# Fitting an antibody to a mixed hydrophobic and charged surface

This site places exposed aromatic and aliphatic side chains beside acids and bases. A binder has to cover the nonpolar surface while paying for the water it strips from neighboring charges. The target is the molybdopterin synthase sulfur carrier subunit from Corynebacterium, and the binder is an antibody Fv. All structures and binding outcomes here are computed, not measured.

Target sequence: MRPITVRFFAAAADAAGTSETTLEIPENAQLAEALDLLEQRFPSLASIHPHCTVFINDAHTENQDLSDARTMDILPPFAGG

Starting Fv: VH: EVQLEQSGAELMKPGASVKISCKATGYNITDYYTEWIKQRPGHSLEWIGEILTLVGLTYYNEKVKGKVTFTADASSNTAYMQLSSLTSEDSAVYYCARRDGDDAYWGQGTTLTVSS VL: DIELTQSPATLSVTPGDSVSLSCRASQSVEDFLHWYQQKSHESPRLLIKYADELDSGIPSRFSGSGSGTDFTLSINSVETEDFGVYFCQQRLIKPFTFGGGTKLDIK

Folding the sequences together gives this model.
């Protein structure tokens, strides 16, 4: 297990009750595993995160392997769109 | 290759507005944060804020609240920073950078001079 | 905002000397601390990321250490091309503030 920094924006921050947290993930975690762990810790995210864009290390990527991940941003659709 | 090319130097009068451009090549500007950094002569670097057009996000450092506006145009792959109500305190070099955890891709800088 | 205090402000050395530059944060930034080199009239150049990871293409005479609030950039056997200004930046919490810089001058 190792820590990553998770940052929440807009509706995701409201649901989590914070703008950021540290999440412990397996060393070889996949994106889906990390999102499941995050949802277990913040159950109110269950209905929100499927609609969010997720950035890993400040980049939008389809790479599911989080072995080198330091940050995860949870970005819901913003107002006005 | 990844490159950020900024617009040329500007000489402006107090009270005017200016728009500085940052054209990206080698990647789609909508997929990354674009950051803006200010450096006054003889001073350190000041992080102004960022834009992420994919989700419509902008963040402004409180110190520049009301002074700057970030936009981007996906069709030209270009980010913009507009500065309004210029004063001599706005005289600086302004950089854009791609945020990807490393901050390794910086524009060449745009010198803005505001003189009365 | 997290303040980063760099010391010394100026450091005068002879090529071949080894030096250490300090960056101190007003609160923990974990290891989210990067070091940049800026030469006159140039954009900053990334040297060290995440406190101790050397960026690609950076000479091995550069190294970084520290975590939390106290960080050090070390240059083993300074070369003439190393003179310039060095900045630290924290990237944990927005705004991603920079330190005031340390100028490395030839003695």
């Amino acid at each position: 297990m190792r820590p990553i920094t998770v940052r929440f924006f807009a509706a995701a921050a409201d649901a989590a009750g914070t703008s950021e947290t540290t999440l412990e993930i397996p060393e070889n975690a996949q994106l889906a595993e990390a999102l499941d762990l995050l949802e277990q810790r913040f159950p109110s995210l269950a209905s929100i995160h499927p609609h969010c864009t997720v950035f890993i290390n400040d980049a939008h990527t389809e790479n599911q392997d989080l072995s080198d991940a330091r940050t995860m941003d949870i970005l819901p659709p913003f107002a006005g769109g | 290759e990844v490159q950020l090319e900024q617009s040329g130097a500007e000489l402006m009068k107090p009270g005017a507005s200016v728009k500085i451009s940052c054209k990206a090549t080698g990647y789609n500007i909508t997929d990354y944060y674009t950051e803006w950094i200010k450096q006054r002569p003889g001073h350190s670097l000041e992080w102004i804020g960022e834009i992420l057009t994919l989700v419509g996000l902008t963040y402004y450092n409180e110190k520049v609240k009301g002074k700057v506006t970030f936009t981007a145009d996906a069709s030209s792959n270009t980010a913009y920073m507009q500065l309004s109500s210029l004063t001599s305190e706005d005289s600086a070099v302004y950089y854009c950078a791609r945020r990807d955890g490393d901050d390794a891709y910086w524009g060449q800088g745009t010198t803005l001079t505001v003189s009365s | 905002d997290i303040e980063l205090t760099q010391s010394p402000a100026t450091l005068s050395v002879t090529p071949g000397d080894s030096v250490s530059l300090s960056c101190r944060a007003s609160q923990s930034v974990e290891d989210f601390l990067h070091w940049y080199q800026q030469k006159s009239h140039e954009s900053p150049r990334l040297l060290i990321k995440y406190a101790d990871e050397l960026d690609s293409g950076i000479p091995s005479r550069f190294s970084g250490s520290g975590s939390g609030t106290d960080f050090t950039l070390s240059i083993n056997s300074v070369e003439t091309e190393d003179f310039g200004v060095y900045f630290c930046q924290q990237r944990l919490i927005k705004p991603f503030t920079f330190g005031g810089g340390t100028k490395l001058d030839i003695k």

H: and L: mark the binder's heavy and light chains, and unprefixed residues belong to the target. Numbering is sequential along each chain.

In the starting model, CDR-H2 lays aliphatic side chains against F9, F55, L75 and F78. H:Y33 hydrogen-bonds to D73, H:R99 pairs with D58, and the light chain gathers around R70. Each design is built from and compared with the best so far, called the incumbent.

## CDR-H1, CDR-H2 and the target's aromatic patch

Design 1, H:D31→N / H:Y33→R / L:R91→T, is computed to be strongly unfavorable. H:Y33 had rested on F55 and D58 while bonding to D73, whereas the other replaced residues only grazed the target. Losing the tyrosine is a plausible cause, but the variant cannot be placed reliably, so its contacts are unknown.

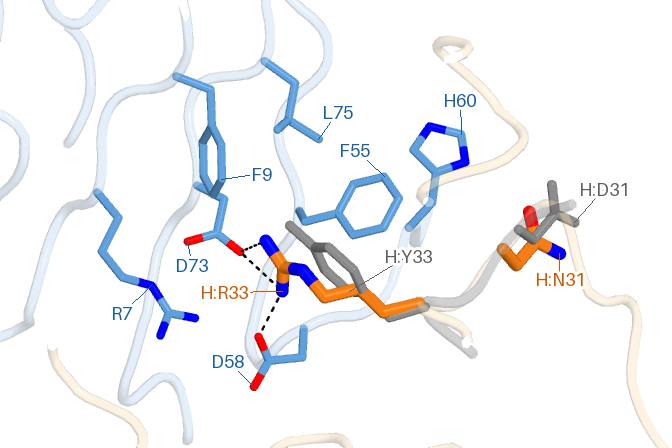
H:Y33→R and H:D31→N near F55, D58, H60 and D73, with old side chains in gray, new ones in orange and target residues in blue. In every panel, a dashed line is a polar contact in that particular model; the description keeps to bonds found in a majority of the models.

Design 2 combines H:Y33→R / H:L52→I / H:L54→F and is expected to be a much weaker binder. All the original side chains touch F55, and H:L54 also reaches H60. Reshaping them together may spoil the fit around F55, though no dependable pose emerges to show it.

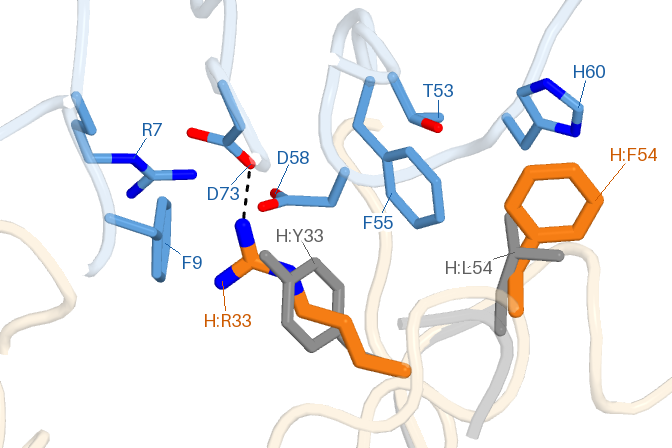
H:Y33→R and H:L54→F beside F55, D58, H60 and D73.

Design 3, H:L57→F / L:K94→Q, is favored by the calculation and becomes the incumbent. H:F57 keeps the leucine's contacts with F9 and F78 and adds L75. L:Q94 settles against F9, which the lysine hardly reached. Elsewhere, L:E30 gains a hydrogen bond to T5, and L:R91 and L:L92 gain backbone hydrogen bonds to R7. A broader ring and an uncharged neighbor probably suit this nonpolar patch, although their contributions cannot be separated.

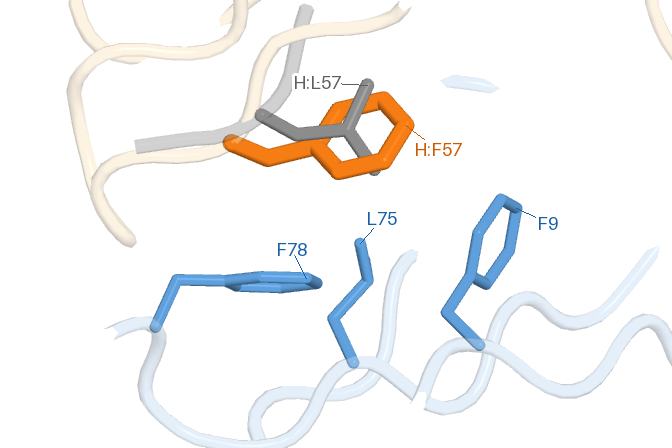
H:L57→F with F9, L75 and F78.

## The polar center and its borders

Design 4, H:D31→N / H:L52→F / H:G101→R, is predicted to be severely damaging. In the incumbent, H:D31 is peripheral, H:L52 lies against F55 and L75, and H:G101 bonds backbone to backbone with N57. An arginine there might crowd that close approach or repel R70. With no trustworthy placement for the variant, this remains conjecture.

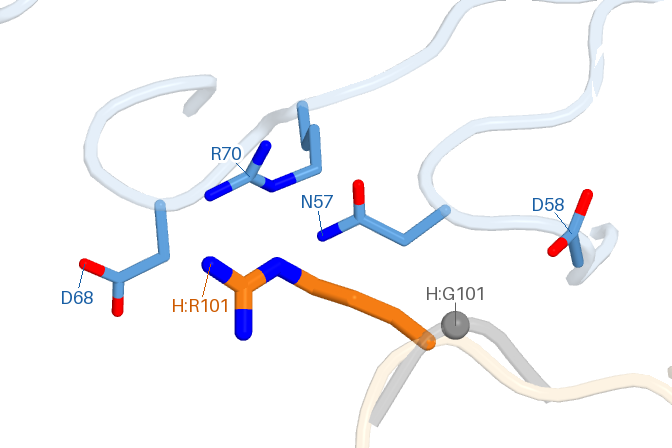
H:G101→R near N57, D58, D68 and R70.

For design 5, H:Y33→E / L:F32→L, the computed result is highly unfavorable. The mutations remove the rings that cover F55 on the heavy-chain side and T5 and T71 on the light-chain side. Glutamate would also bring negative charge toward D58 and D73. Repulsion is a reasonable suspicion, but the binding geometry is unresolved.

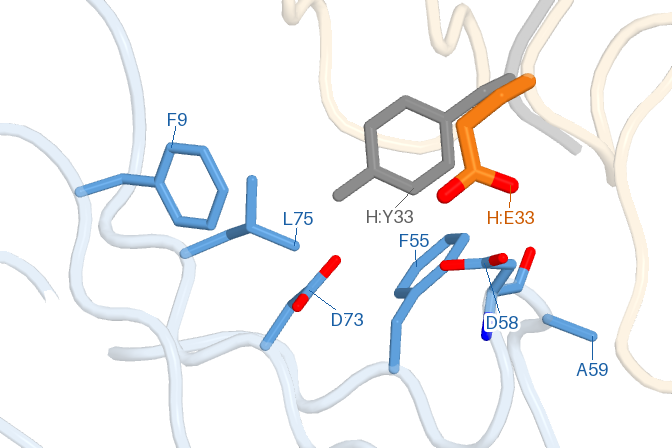
H:Y33→E, with the variant laid onto the earlier design's pose, near F55, D58 and D73.

Design 6, H:Y33→N / L:F32→H, is predicted to be tolerated, about level with the incumbent, and is not carried forward. Asparagine gives up the F55 packing and D73 hydrogen bond and only brushes D58. Histidine trades packing on T5 and T71 for a hydrogen bond to T5. Other contacts shift too: H:D31 gains a backbone bond with H60, H:V55 loses its bond with F78, and H:R99 no longer sits near the like charge of R7. These changes may offset one another, so tyrosine appears dispensable in this combination.

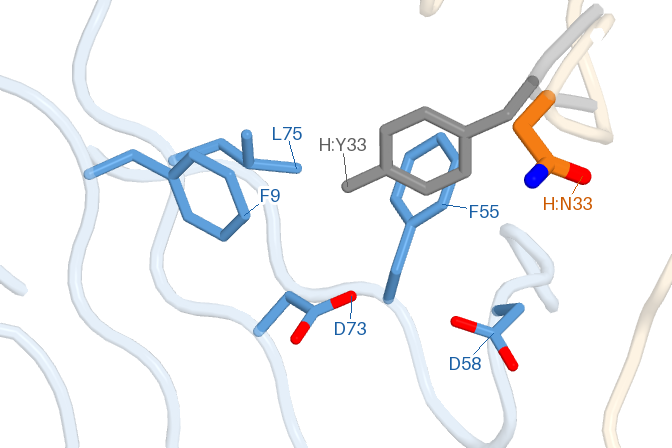
H:Y33→N among F55, D58, D73 and L75.

Design 7 introduces H:D31→K / H:V55→Y / L:E30→H and is heavily disfavored by the calculation. H:D31 had little contact to lose, while L:E30 bonded to T5 despite lying near E20. H:V55 had nestled against T53, L75 and F78, with a backbone bond to F78. Tyrosine may be too bulky for that space, but no credible pose is available to check.

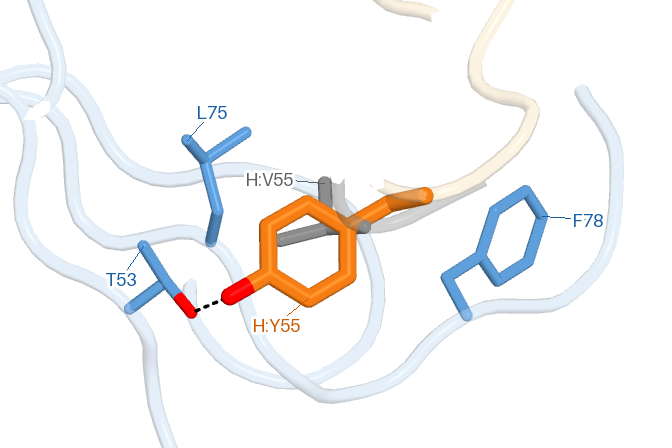
H:V55→Y beside T53, L75 and F78.

Design 8, H:D31→N / H:Y33→K / H:L52→F, is expected to be a much stronger binder and takes over as incumbent. Where tyrosine offered a hydrogen bond to D73, H:K33 forms salt bridges with D58 and D73 and still lies against F55. Pairing with these acids seems to outweigh its closeness to R7. H:F52 keeps F55 and L75 and extends to F9 and D73, while H:N31 gains a backbone bond with H60.

Around them, H:F57 reaches A10, H:Y59 meets F9 and L:F96 meets R7, although H:V55 loses L75 and its bond with F78. Design 4 shares H:D31→N / H:L52→F, so that pair does not guarantee a gain. The contrast could reflect adding the lysine, keeping H:G101, or both.

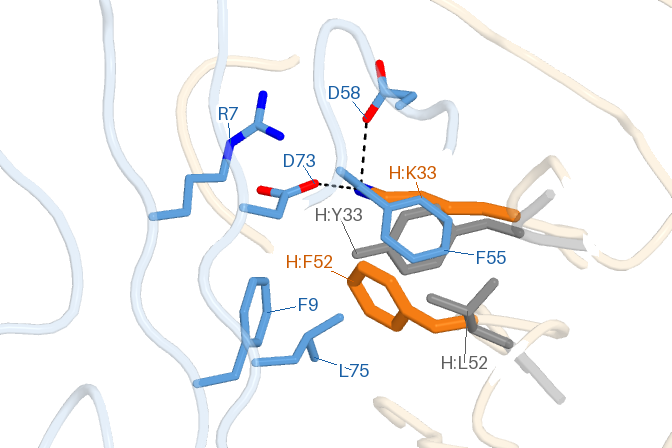
H:Y33→K and H:L52→F with R7, F9, F55, D58, D73 and L75.

Design 9, H:K33→R / H:F52→L / L:R91→T, is predicted to be very harmful. Arginine keeps the salt bridges to D58 and D73 but loses F55. Leucine retreats from F9 and D73, and neighboring H:F57 and H:Y59 also lose packing. L:T91 retains the backbone bond to R7 but drops the bridge to D58, which H:R99 now makes. Since the acids still have partners, charge pairing alone looks insufficient without the surrounding nonpolar fit.

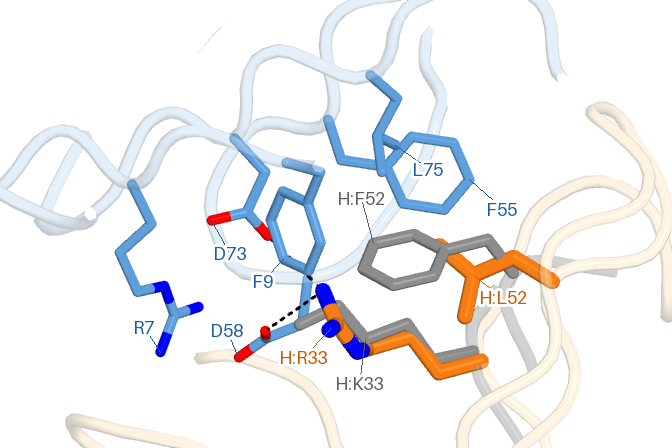
H:K33→R and H:F52→L near F9, F55, D58 and D73.

## The rim and the target's arginines

Design 10 carries H:Y32→S / L:Y50→F / L:L92→S and is computed to be markedly unfavorable. H:S32 only skims A59, against which the tyrosine had packed. L:F50 still contacts R70, and L:S92 preserves the backbone bond to R7. Smaller side chains may cover the rim less well, but the modest contact changes do not fully explain so large a drop.

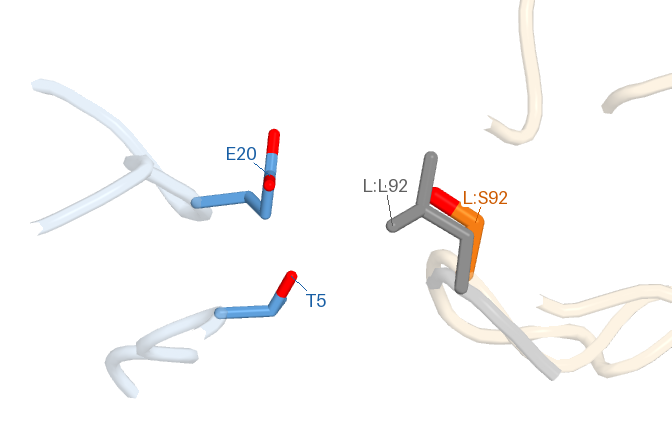
L:L92→S near T5 and E20.

With H:L54→D / L:Y50→R, design 11 is expected to be a far weaker binder. Aspartate stays against H60 and adds a hydrogen bond to it. Arginine keeps the tyrosine's contact with R70 but sets positive charge against positive charge. That repulsion, or the cost of partly burying the aspartate, could exceed the value of the new bond.

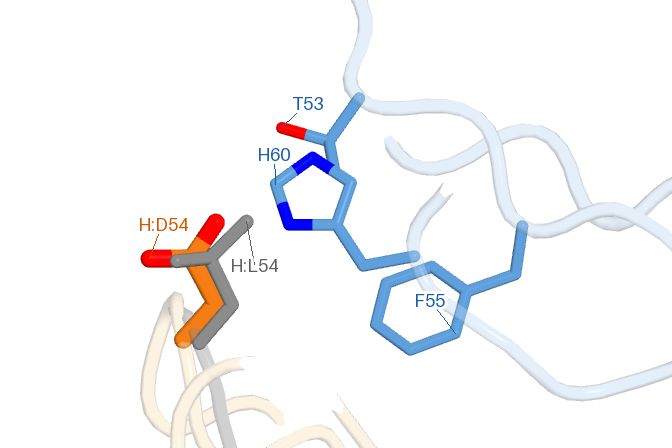
H:L54→D with T53, F55 and H60.

Design 12, L:Y50→F / L:L92→D / L:F96→W, is strongly disfavored by the calculation. The new rings keep their predecessors' partners, R70 and R7 respectively. L:D92, however, lies close to acidic E20, and both it and L:R91 lose the backbone bonds to R7. H:Y59 also leaves F9. Repulsion or the larger tryptophan may displace CDR-L3.

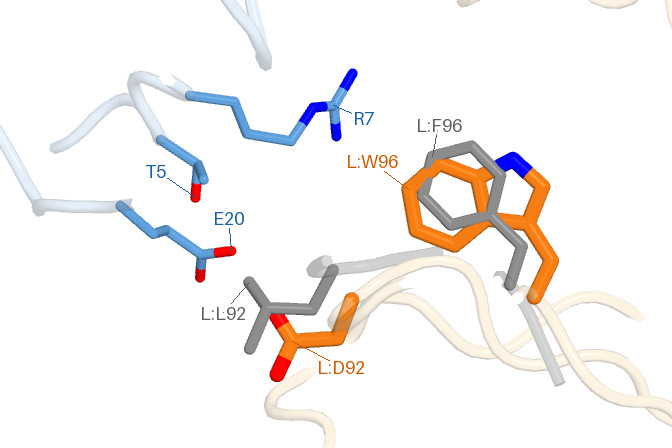
L:L92→D and L:F96→W beside T5, R7 and E20.

Design 13, H:K33→N / L:F96→D, is predicted to be highly damaging. Asparagine touches F55 but cannot form the lysine's salt bridges. H:R99 picks up D58, at the price of sitting near R7. L:D96 makes no lasting contact where phenylalanine had packed against R7, and L:L92 and L:I93 lose their hold on R7 too. Both sites probably contribute, and an acid introduced near an arginine evidently need not pair with it.

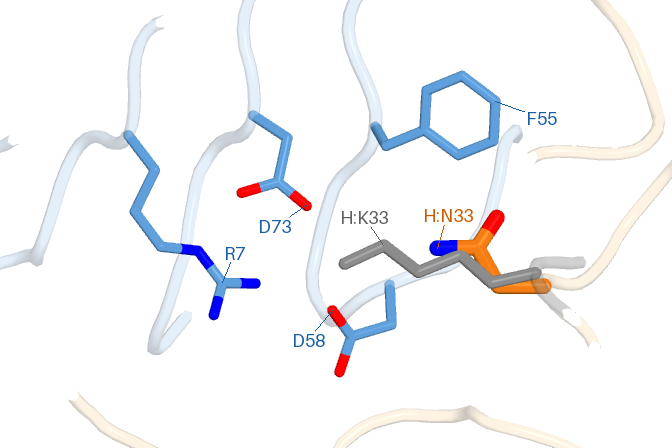
H:K33→N among R7, F55, D58 and D73.

## The CDR-H2 tip and the CDR3 loops

In design 14, H:V55→F / H:F57→Y is computed to be very unfavorable. H:F55 reaches only the valine's existing partners, T53 and F78. H:Y57 scarcely meets F9, whereas phenylalanine had covered F9, A10 and L75. H:F52 also loses F9 and D73, and H:K33 loses its packing against D58. Added bulk or a poorly accommodated hydroxyl may lift the loop from the patch.

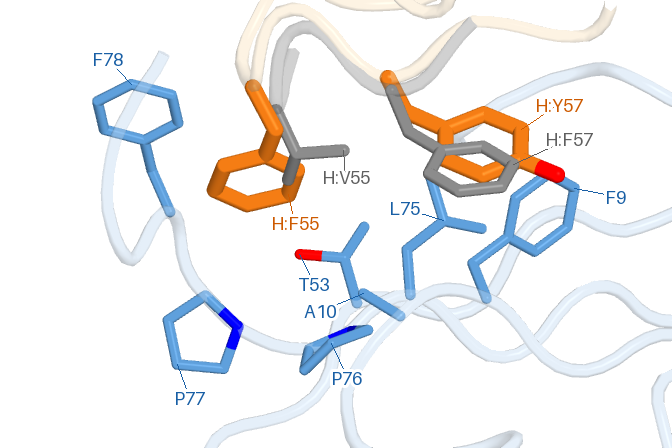
H:V55→F and H:F57→Y, with the old binder laid onto the new pose, near F9, A10, T53, L75 and F78.

Design 15, H:N31→L / H:G101→Y / L:L92→E, is expected to be a much weaker binder. H:L31 retains the backbone bond with H60, so that bond does not require asparagine. H:Y101 packs against N57 and R70 but forfeits the glycine's backbone bond with N57. L:E92 keeps its bond to R7 while pressing an acid against E20. The lost bond and the like charges are both plausible costs.

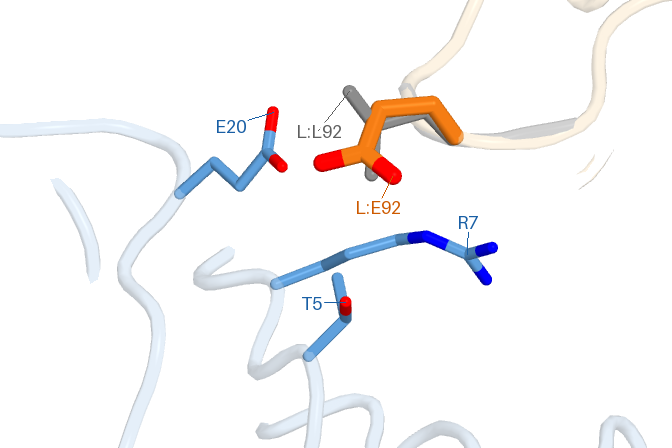
L:L92→E with T5, R7 and E20.

Design 16, H:V55→F / L:L92→I / L:Q94→T, is sharply disfavored by the calculation. Phenylalanine again finds only T53 and F78, and L:I92 loses the backbone bond to R7. L:T94 leaves F9 to pack on R7 and E20 and hydrogen-bond to E20, while H:Y59 also loses F9. Even with a new salt bridge from H:E50 to R7, the polar gains apparently fail to repay these losses.

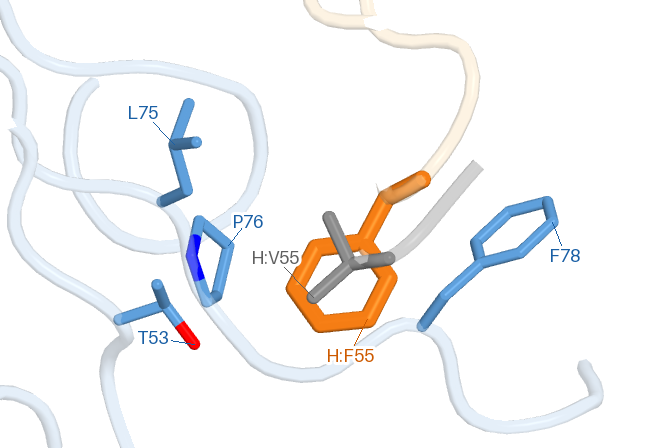
H:V55→F beside T53, L75, P76 and F78.

Design 17, H:R99→N / L:D31→E / L:I93→P, is predicted to be very harmful. H:N99 is as marginal to D58 as the arginine was, and L:E31 preserves the salt bridge with R70. The clearest change is at L:I93, whose packing against R7, S19 and E20 dwindles to a glancing touch of E20. Proline may also constrain the loop, though its effect is not isolated.

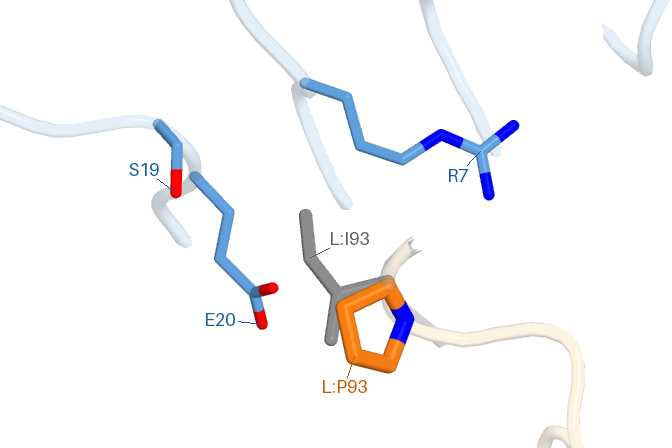
L:I93→P near R7, S19 and E20.

## The whole interface

Design 8 is the best overall and is expected to be a much stronger binder than the starting Fv, with a confidently modeled interface. It carries H:L57→F / L:K94→Q from design 3, together with H:D31→N / H:Y33→K / H:L52→F.

Final Fv: VH: EVQLEQSGAELMKPGASVKISCKATGYNITNYKTEWIKQRPGHSLEWIGEIFTLVGFTYYNEKVKGKVTFTADASSNTAYMQLSSLTSEDSAVYYCARRDGDDAYWGQGTTLTVSS VL: DIELTQSPATLSVTPGDSVSLSCRASQSVEDFLHWYQQKSHESPRLLIKYADELDSGIPSRFSGSGSGTDFTLSINSVETEDFGVYFCQQRLIQPFTFGGGTKLDIK

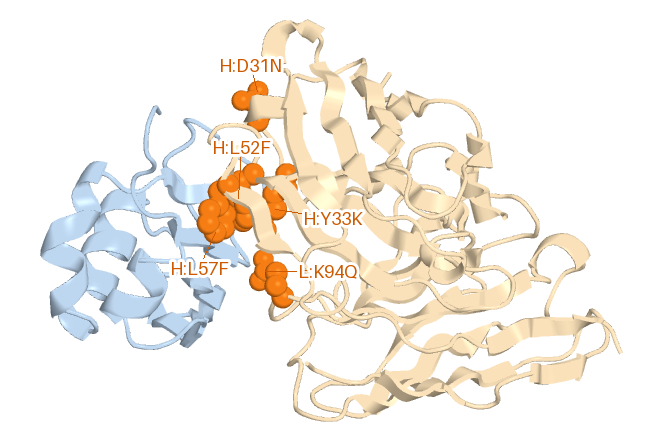
The final complex, with the target in pale blue, the binder in pale orange and side chains that differ from the start as orange spheres.

Because every design changes several residues, preferences at single positions are inferences. At the center, the predictions favor lysine at H:33, pairing with D58 and D73 while packing on F55. Beside it they favor phenylalanines at H:52 and H:57 over F9 and L75, with H:Y59 and neutral L:Q94 completing the cover of F9. Compact residues are preferred nearby: valine at H:55 against T53 and F78, and glycine at H:101 against N57.

On the light chain, the predictions favor a CDR-L3 that holds R7 through backbone bonds from L:R91 and L:L92 and nonpolar packing from L:I93 and L:F96. At the rim, they favor keeping L:D31 and L:Y50 around R70, H:Y32 on A59 and H:L54 on H60.

They disfavor combinations that put arginine or glutamate at H:33, large side chains at H:55 or H:101, proline at L:93, an acid at L:92 beside E20, or a base at L:50 beside R70. Overall, they favor charge pairing that leaves the target's aromatic patch well covered.